# Mutations in a minibinder against homoserine kinase

The target is homoserine kinase from Verrucomicrobiota.

Target sequence: MALRPVTVRVPGTTANLGSGFDTLGIALGLHNRVRVTPTGRRGIAITSPLAPDAIEGATRMVAESARLFFRRTRSTPFGFDLHVAGDVPVARGLGSSTTVQLGCVAALNAIGGAGLAREALFDLVHELEGHPDNAAPATFGGFAVAGPVGKGARVLRFKVPAAARFVTLIPRFEVKTSDARRLLPAQYSKADLVHSLNRVALVTAAFAAGDLGALRGLFDDRVHQPYRAPLVPGLDRVIRAGVKAGAVGGWLSGSGSTIICLATENAAAVARAMQSRLKDSEVRILAPDAAGCVVEK

Starting binder sequence: MKLILKYIGKKGQRFPLEIPEDDPNLYPDILSFLFVIAYNNKDDPKKFKKMKRLIKKVLKYAVKNKKISKRREKLYRHFYKVMF

Here is the predicted structure of the unmutated complex.
């Protein structure tokens, strides 16, 4: 029985949405395509055109993902080539590594016929990353609220209103996720903790109700964003400019460096306003993605 | 009036900040810009040490002249301690 190549389309994501650290995420209308090609030999190779220093890291990440998949499914390992193409910029807080990990395990699942449902694929990626906020929306689409419950994780998903536009400002500088987590304090005051619980609850409720206007003023985070701001020049000024131009709010996407403002109208004006405050950047106006991870032929 | 800060990264990247002089985020943005330069040069001991001294000077000035809020002062002092 010959194993056949599989391509998986995975959306990029924006995580945290202010105080929703390690909990909230949204799938965005930009995608990577991960193609896995069985080789008939042991070993894994990345065939995407990458710089030499990036190839080693990507190979290690893919090998870890494959190892976990084969162990968890108790399936016979096979060697493969992996190619990533698409629109999700690396190290910008838009879930690029998530797209590769999820694309890899979803492709291996389809190739080998292991029969994992999307929930099990999500569980693998959650284990690899240690937090569910990118993995959940990348897998299932939409707005996802996710966190550990018992031995596993629970994901509650809600539709994002079609009028939503994520005005996505992508600075040229990068922030690596591991570096950004080291900046967080070991302790939080009760007041900051309670504030953050309040904001996560209200943001979640607004999305669940489909009431994007209720989001105004709710992205003032005290968990991660202030401690990451020193590595994102202009963060507050970009968000303020977007809100002044009509956005309902804005936040640091994941650990950064991408800055997002949510607009329900006048997204182009919001984009111009944001970019006027950080010109060495790219801006994209993205719709939400409802499909999540999709195995293609 | 705008102040323009220029930064040249490891691969010639530039991160210009155009900040109105009366913007209440002027000094927070200057400090963030300097922290990014230090961060991107953490493997160059000479540059990293130079950035440490510069950031310390700018932070002291901003605090003394009340150019940043108490909450922001606390955050930037924490970040300075973690980075250096």
């Amino acid at each position: 029985m010959a194993l056949r190549p599989v391509t998986v389309r995975v959306p990029g994501t924006t995580a945290n949405l202010g105080s929703g650290f390690d909990t909230l995420g949204i799938a965005l209308g930009l995608h990577n395509r991960v193609r896995v090609t069985p080789t008939g030999r042991r070993g894994i190779a990345i065939t995407s055109p990458l710089a030499p220093d990036a190839i080693e890291g990507a190979t290690r990440m893919v090998a870890e993902s494959a190892r976990l998949f084969f162990r968890r499914t108790r399936s016979t390992p096979f060697g493969f080539d992996l190619h990533v193409a698409g629109d999700v910029p690396v190290a910008r807080g838009l879930g690029s590594s998530t797209t590769v990990q999820l694309g890899c395990v979803a492709a291996l699942n389809a190739i080998g016929g292991a029969g994992l449902a999307r929930e099990a694929l999500f569980d693998l990626v959650h284990e690899l990353e240690g937090h569910p906020d990118n993995a959940a929306p990348a897998t299932f689409g939409g707005f996802a609220v996710a966190g550990p419950v018992g031995k596993g994780a629970r994901v509650l998903r809600f539709k994002v209103p079609a009028a939503a536009r994520f005005v996505t400002l992508i600075p040229r500088f990068e922030v690596k996720t591991s570096d950004a987590r080291r900046l967080l304090p070991a302790q939080y005051s009760k007041a900051d903790l309670v504030h953050s619980l309040n904001r996560v609850a209200l943001v979640t409720a607004a999305f669940a109700a489909g009431d994007l206007g209720a989001l105004r003023g709710l992205f003032d985070d005290r968990v991660h964003q202030p401690y990451r701001a020193p590595l994102v020049p202009g963060l507050d000024r970009v968000i303020r400019a977007g809100v002044k131009a009509g956005a309902v709010g804005g936040w640091l996407s994941g650990s950064g460096s991408t800055i997002i403002c949510l607009a329900t109208e006048n997204a182009a004006a919001v984009a111009r306003a944001m970019q006027s405050r950080l010109k060495d950047s790219e801006v994209r106006i993205l719709a939400p993605d409802a499909a999540g991870c999709v195995v293609e032929k | 009036m705008k102040l323009i800060l220029k930064y040249i990264g490891k691969k010639g990247q530039r991160f210009p900040l155009e900040i109105p002089e009366d913007d209440p985020n002027l000094y927070p943005d200057i400090l963030s810009f300097l922290f990014v330069i230090a961060y991107n040069n953490k493997d160059d001991p000479k540059k990293f040490k130079k950035m440490k001294r510069l950031i310390k000077k700018v932070l002291k000035y901003a605090v003394k002249n009340k150019k940043i809020s108490k909450r922001r002062e606390k955050l930037y002092r924490h970040f300075y301690k973690v980075m250096f």

All structures here are computed, and each mutation's effect is inferred from the predicted interface rather than measured.

Step 1. The starting binder is the first template, and F35->R in its first helix leaves predicted binding essentially unchanged. Neither version can be placed on the target with confidence, so there are no contacts to interpret. The template keeps F35.

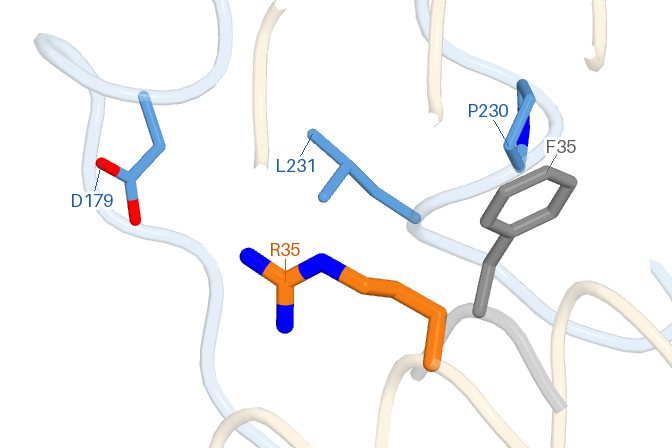
Binder mutation F35->R with target D179, P230 and L231, showing the old side chain in gray, the new one in orange and target residues in blue. Only one of the repeated predictions is pictured each time, with dashes for its possible hydrogen bonds; the description keeps to bonds found in a majority of the models.

Step 2. F15->V and I19->E, both in the binder's second strand, make little difference to predicted binding. In the variant, E19 forms salt bridges with target R237 and R277, while V15 finds no consistent partner. The charge pairing looks sensible but brings no net gain, and the template offers no reliable pose for comparison. Neither mutation is kept.

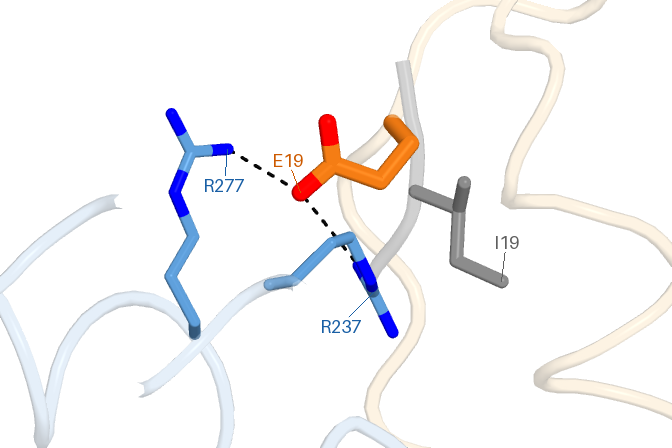
Binder mutation I19->E with target R237 and R277.

Step 3. With F33->A in the first helix and Y76->W in the third, predicted binding is reduced. One mutation removes an aromatic ring and the other enlarges one, but the docking is uncertain before and after, so contacts cannot explain the loss. The starting sequence remains the template.

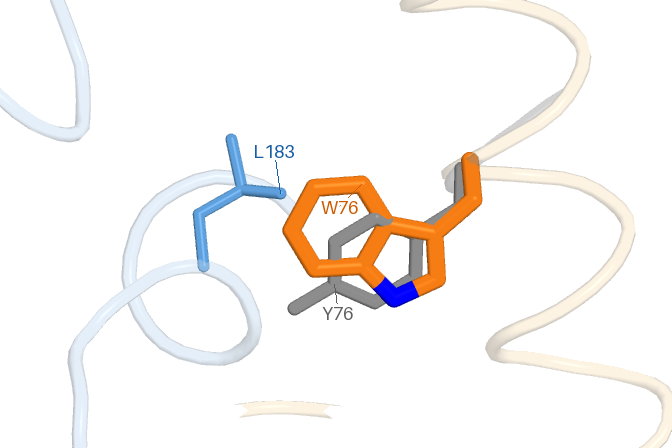
Binder mutation Y76->W with target L183, the old binder superimposed on the new pose.

Step 4. F15->M in the second strand and F79->V in the third helix improve predicted binding. The binder now has a defined position: its M15 lies against target R172, F173 and D280, and its V79 against target P230. A flexible methionine and a compact valine may fit these loops more easily than rigid aromatic rings, although their contributions cannot be separated. The double mutant becomes the template.

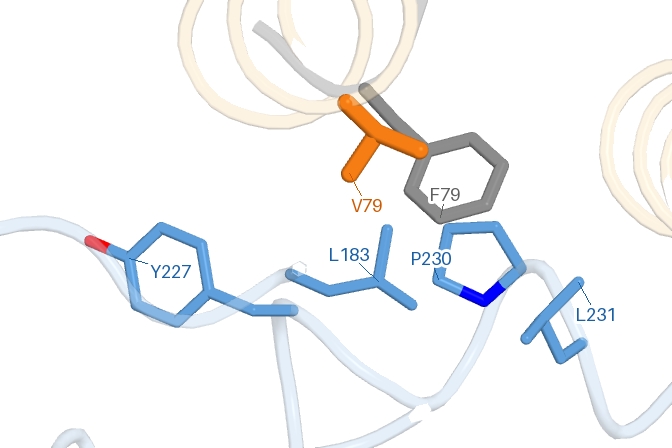
Binder mutation F79->V with target L183, Y227, P230 and L231.

Step 5. Combining K11->N in a binder loop with H78->Q in the third helix reduces predicted binding. Position 11 makes no lasting contact in either form. Binder H78 hydrogen-bonds to the backbone of target L183 and rests against target P185 and Y227, whereas glutamine retains only the P185 contact. Binder L17 also loses touch with target P233. The missing histidine is the likelier cause, though it is not tested alone, and the template stands.

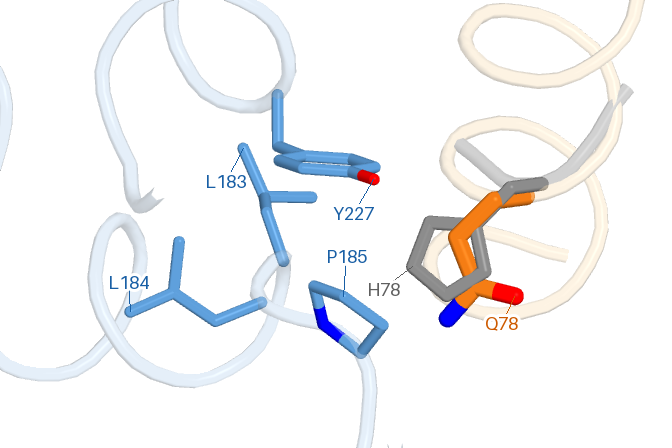
Binder mutation H78->Q with target L183, L184, P185 and Y227.

Step 6. L75->I, in the third helix, greatly improves predicted binding. Both side chains sit against target P226 and Y227, and the one new contact is elsewhere, between binder M15 and target P233. Isoleucine branches closer to the backbone and may fit the two target rings more snugly, but the contacts alone hardly explain so large an effect. I75 joins the template.

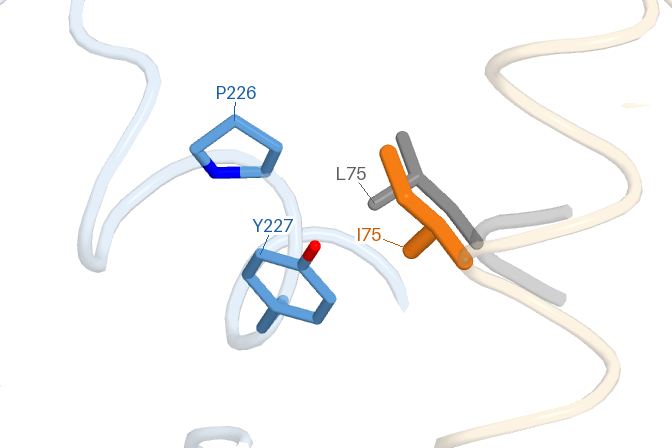
Binder mutation L75->I with target P226 and Y227.

Step 7. When S32->N in the first helix accompanies H78->Y in the third, predicted binding is sharply reduced. Binder S32 hydrogen-bonds to the backbone of target A229 and P230 and nestles against target P230 and P233; asparagine only grazes this region. Binder Y78 still meets target P185 and Y227, but its hydrogen bond goes to the backbone of L184 instead of L183. Despite some new contacts elsewhere, binder Y39, K42 and Y76 lose their links to target K176, D179 and P230, respectively. The larger side chains may disturb how the binder sits, and both are dropped.

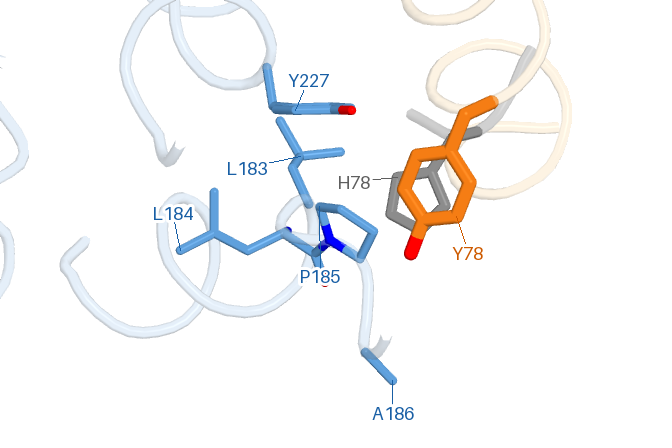
Binder mutation H78->Y with target L183, L184, P185 and Y227.

Step 8. D29->L, in the first helix, reduces predicted binding. The aspartate forms a salt bridge with target R237, which leucine trades for nonpolar contact with target P233. Binder S32, a turn away, also loses its hydrogen bonds to the target backbone. The added packing apparently cannot repay the lost polar interactions, so D29 stays.

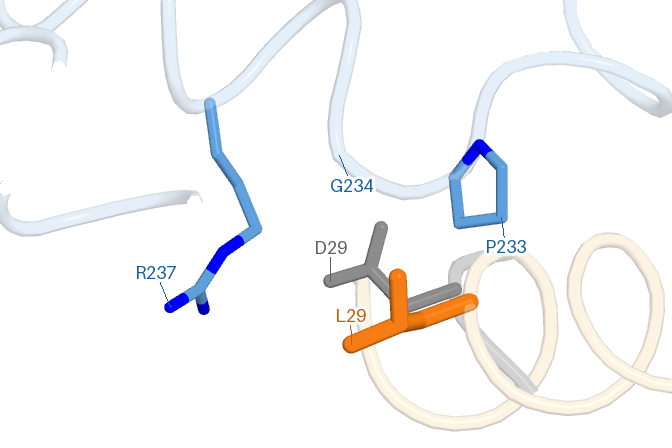
Binder mutation D29->L with target P233, G234 and R237.

Step 9. S32->N is now paired with Y39->K, also in the first helix, and predicted binding is reduced. Asparagine touches target A229 and P230 without serine's hydrogen bonds. Binder Y39 hydrogen-bonds to target D179 and the backbone of target K176 while leaning on target L231; lysine keeps only the L231 contact. The binder shifts, gaining a salt bridge from its D29 to target R240 but losing those from its D23 and K42 to target R237 and D179. Either mutation could be responsible, and neither is kept.

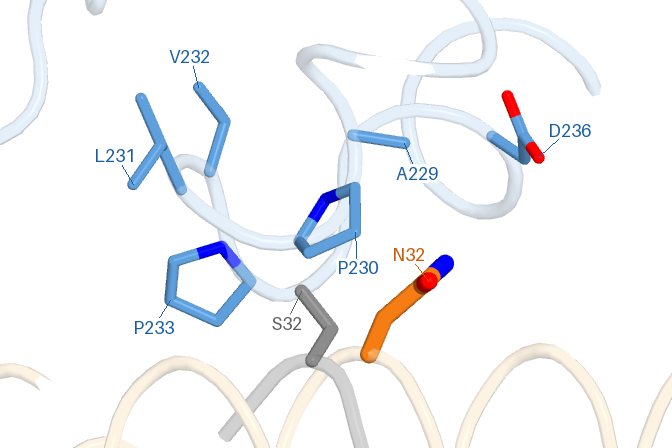
Binder mutation S32->N with target A229 through P233 and D236.

Step 10. D23->E, in a binder loop, leaves predicted binding about the same. The longer acid still touches target R237, but its salt bridge moves from there to target R240. Binder K2 also comes near the similarly charged target K279. Exchanging one arginine partner for another seems roughly neutral, and the template retains D23.

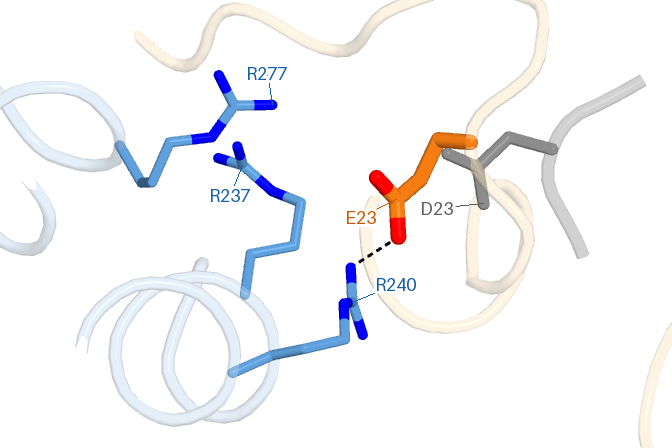
Binder mutation D23->E with target R237, R240 and R277.

Step 11. After M83->I, near the end of the third helix, predicted binding is effectively unchanged. Methionine only brushes target L231, and isoleucine does little more with target L183 and L231, suggesting a peripheral position. Binder Y39 loses its hydrogen bond to the backbone of target K176 at no evident net cost. M83 stays.

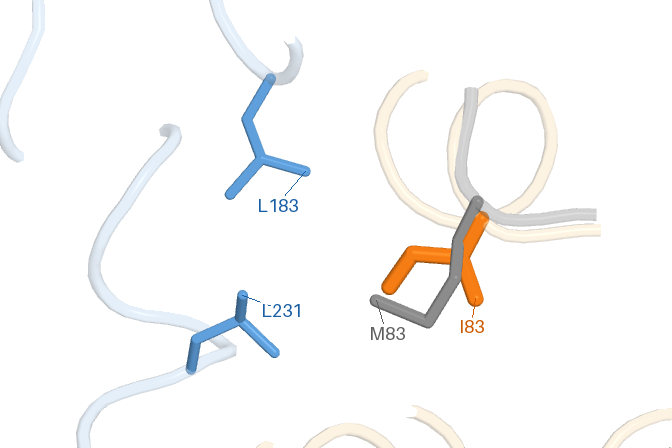
Binder mutation M83->I with target L183 and L231.

Step 12. With P16->T in the second strand and N40->D in the first helix, predicted binding is greatly improved. Binder P16 has no consistent target contact, whereas T16 hydrogen-bonds to target D280 through both backbone and side chain. Threonine offers a backbone NH and a hydroxyl, both absent from proline and well suited to an aspartate. Binder D23 also gains a salt bridge with target R240, and binder D29 a hydrogen bond to the backbone of target G234. Position 40 has no steady partner before or after, making T16 the more plausible contributor, though an indirect effect of D40 is possible. Both enter the template.

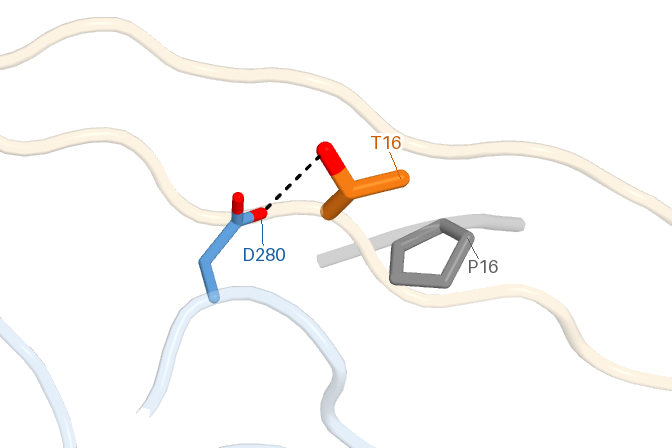
Binder mutation P16->T with target D280.

Step 13. D29->Q, in the first helix, strongly reduces predicted binding. Glutamine preserves the hydrogen bond to the backbone of target G234 but cannot form the salt bridge with target R237. Farther away, binder R14 loses its packing against target D280, and binder T16 its hydrogen bonds there. Since both leucine and a polar amide fall short, the negative charge is probably what matters. The template keeps D29.

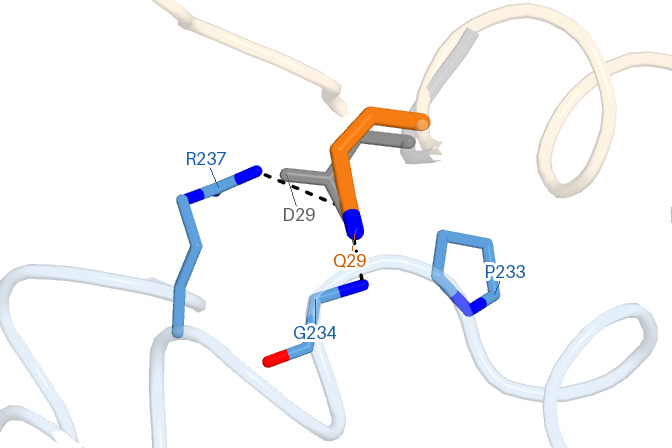
Binder mutation D29->Q with target P233, G234 and R237.

Step 14. Y76->V, in the third helix, has no appreciable effect on predicted binding. The tyrosine rests on target P230, while the shorter valine makes no persistent contact. That packing therefore appears dispensable, perhaps because other binder residues also cover this proline. The template is left as it is.

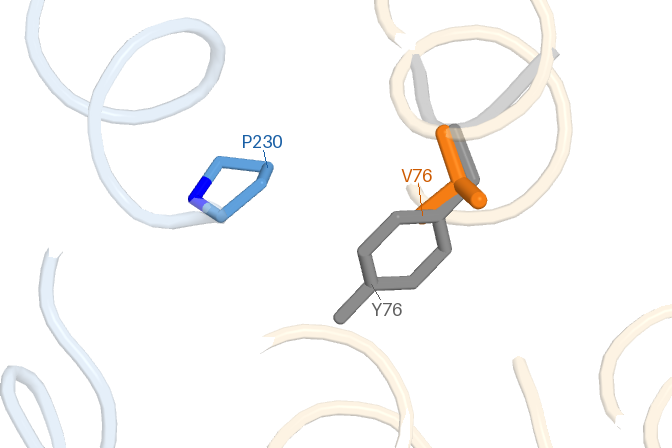
Binder mutation Y76->V with target P230.

Step 15. Together, L26->E in the first helix and M83->G in the third reduce predicted binding. Both positions only skim the target before and after, 26 near target R237 and 83 near target L231 or, as glycine, R182 and L183. Binder F35 and V79 gain some packing, but binder Q13 leaves target R172, and binder S32 and Y39 lose hydrogen bonds to the target backbone. The cause may be indirect, since removing hydrophobic side chains and introducing glycine can loosen a helical fold. Neither mutation is carried forward.

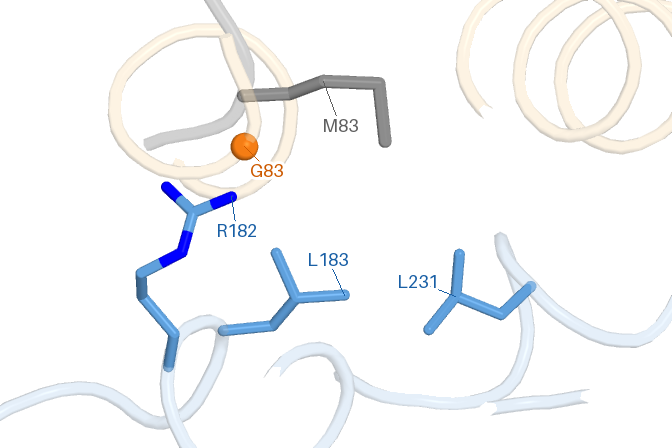
Binder mutation M83->G with target R182, L183 and L231.

Step 16. S32->D in the first helix and V82->A in the third leave predicted binding much as it is. Aspartate keeps serine's contacts with target P230 and P233 but lacks its hydrogen bond to target A229, and alanine, like valine, reaches target L183. Binder D29 loses its bond to target G234. Possibly in compensation, binder V36 gains a backbone hydrogen bond with target P230, and binder L17 and F33 add packing on the same loop. Serine is thus replaceable in this combination, but the template does not change.

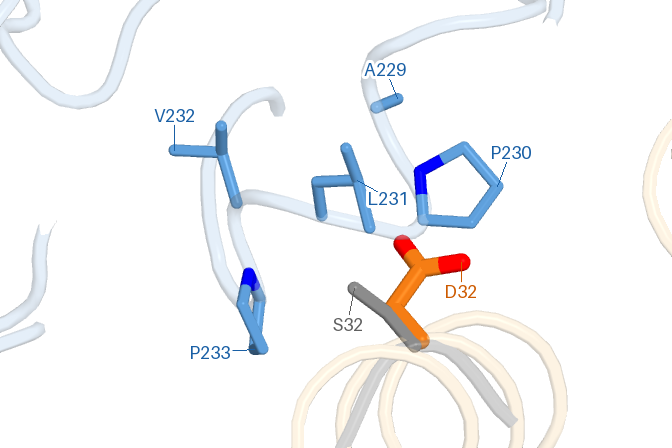
Binder mutation S32->D with target A229 through P233.

Step 17. S32->M in the first helix is combined with Y76->E in the third, and predicted binding is greatly reduced. Methionine touches target A229 and P230 but gives up serine's hydrogen bond and its contact with target P233, while glutamate loses tyrosine's contact with target P230. The binder shifts and, despite a few new contacts, its Q13 comes away from target R172 and F173. Because valine is tolerated at 76, losing that ring is unlikely to be the whole explanation. Bulk at 32, the new charge at 76, or both may be responsible, and the pair is discarded.

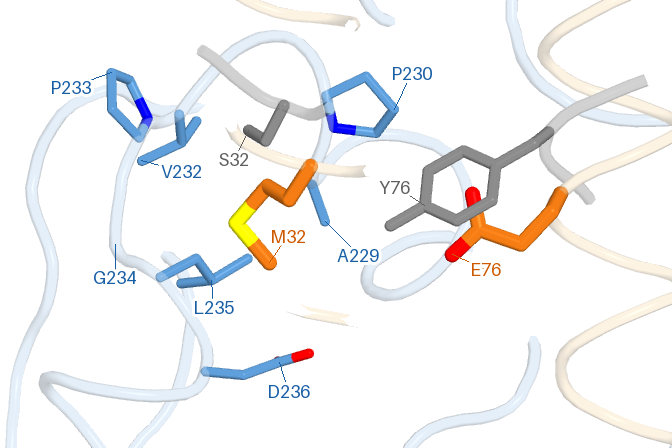
Binder mutations S32->M and Y76->E with target A229, P230 and V232 through D236.

The best design is the template from step 12, carrying F15->M, P16->T, N40->D, L75->I and F79->V. Its predicted binding is greatly improved over the start, and its interface is modelled with confidence.

Final binder sequence: MKLILKYIGKKGQRMTLEIPEDDPNLYPDILSFLFVIAYDNKDDPKKFKKMKRLIKKVLKYAVKNKKISKRREKIYRHVYKVMF

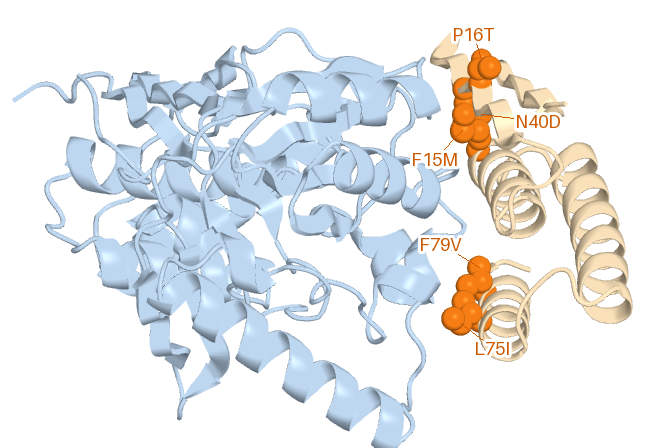
The whole final complex, with the target in pale blue, the binder in pale orange and side chains that differ from the start as orange spheres.

The predictions favor a binder that covers the target's proline-rich stretch from P226 to P233 with closely fitting nonpolar side chains. The clearest case is isoleucine at binder position 75, against target P226 and Y227. Methionine at 15 and valine at 79 are favored as a pair over phenylalanines. Around this patch, the predictions favor aspartate at binder position 29 for target R237, either acid at 23 for target R237 or R240, and probably a hydrogen-bond donor such as threonine at 16 for target D280.

Paired mutations suggest, less firmly, keeping binder H78 beside target L183, P185 and Y227, binder Y39 beside target D179 and L231, and serine or aspartate at binder position 32. Binder position 76 tolerates valine and 83 tolerates isoleucine, without predicted gain. The change most clearly disfavored is removing the charge at 29. Asparagine or methionine at 32, and glutamate at 26 combined with glycine at 83, also appear only in variants with reduced predicted binding.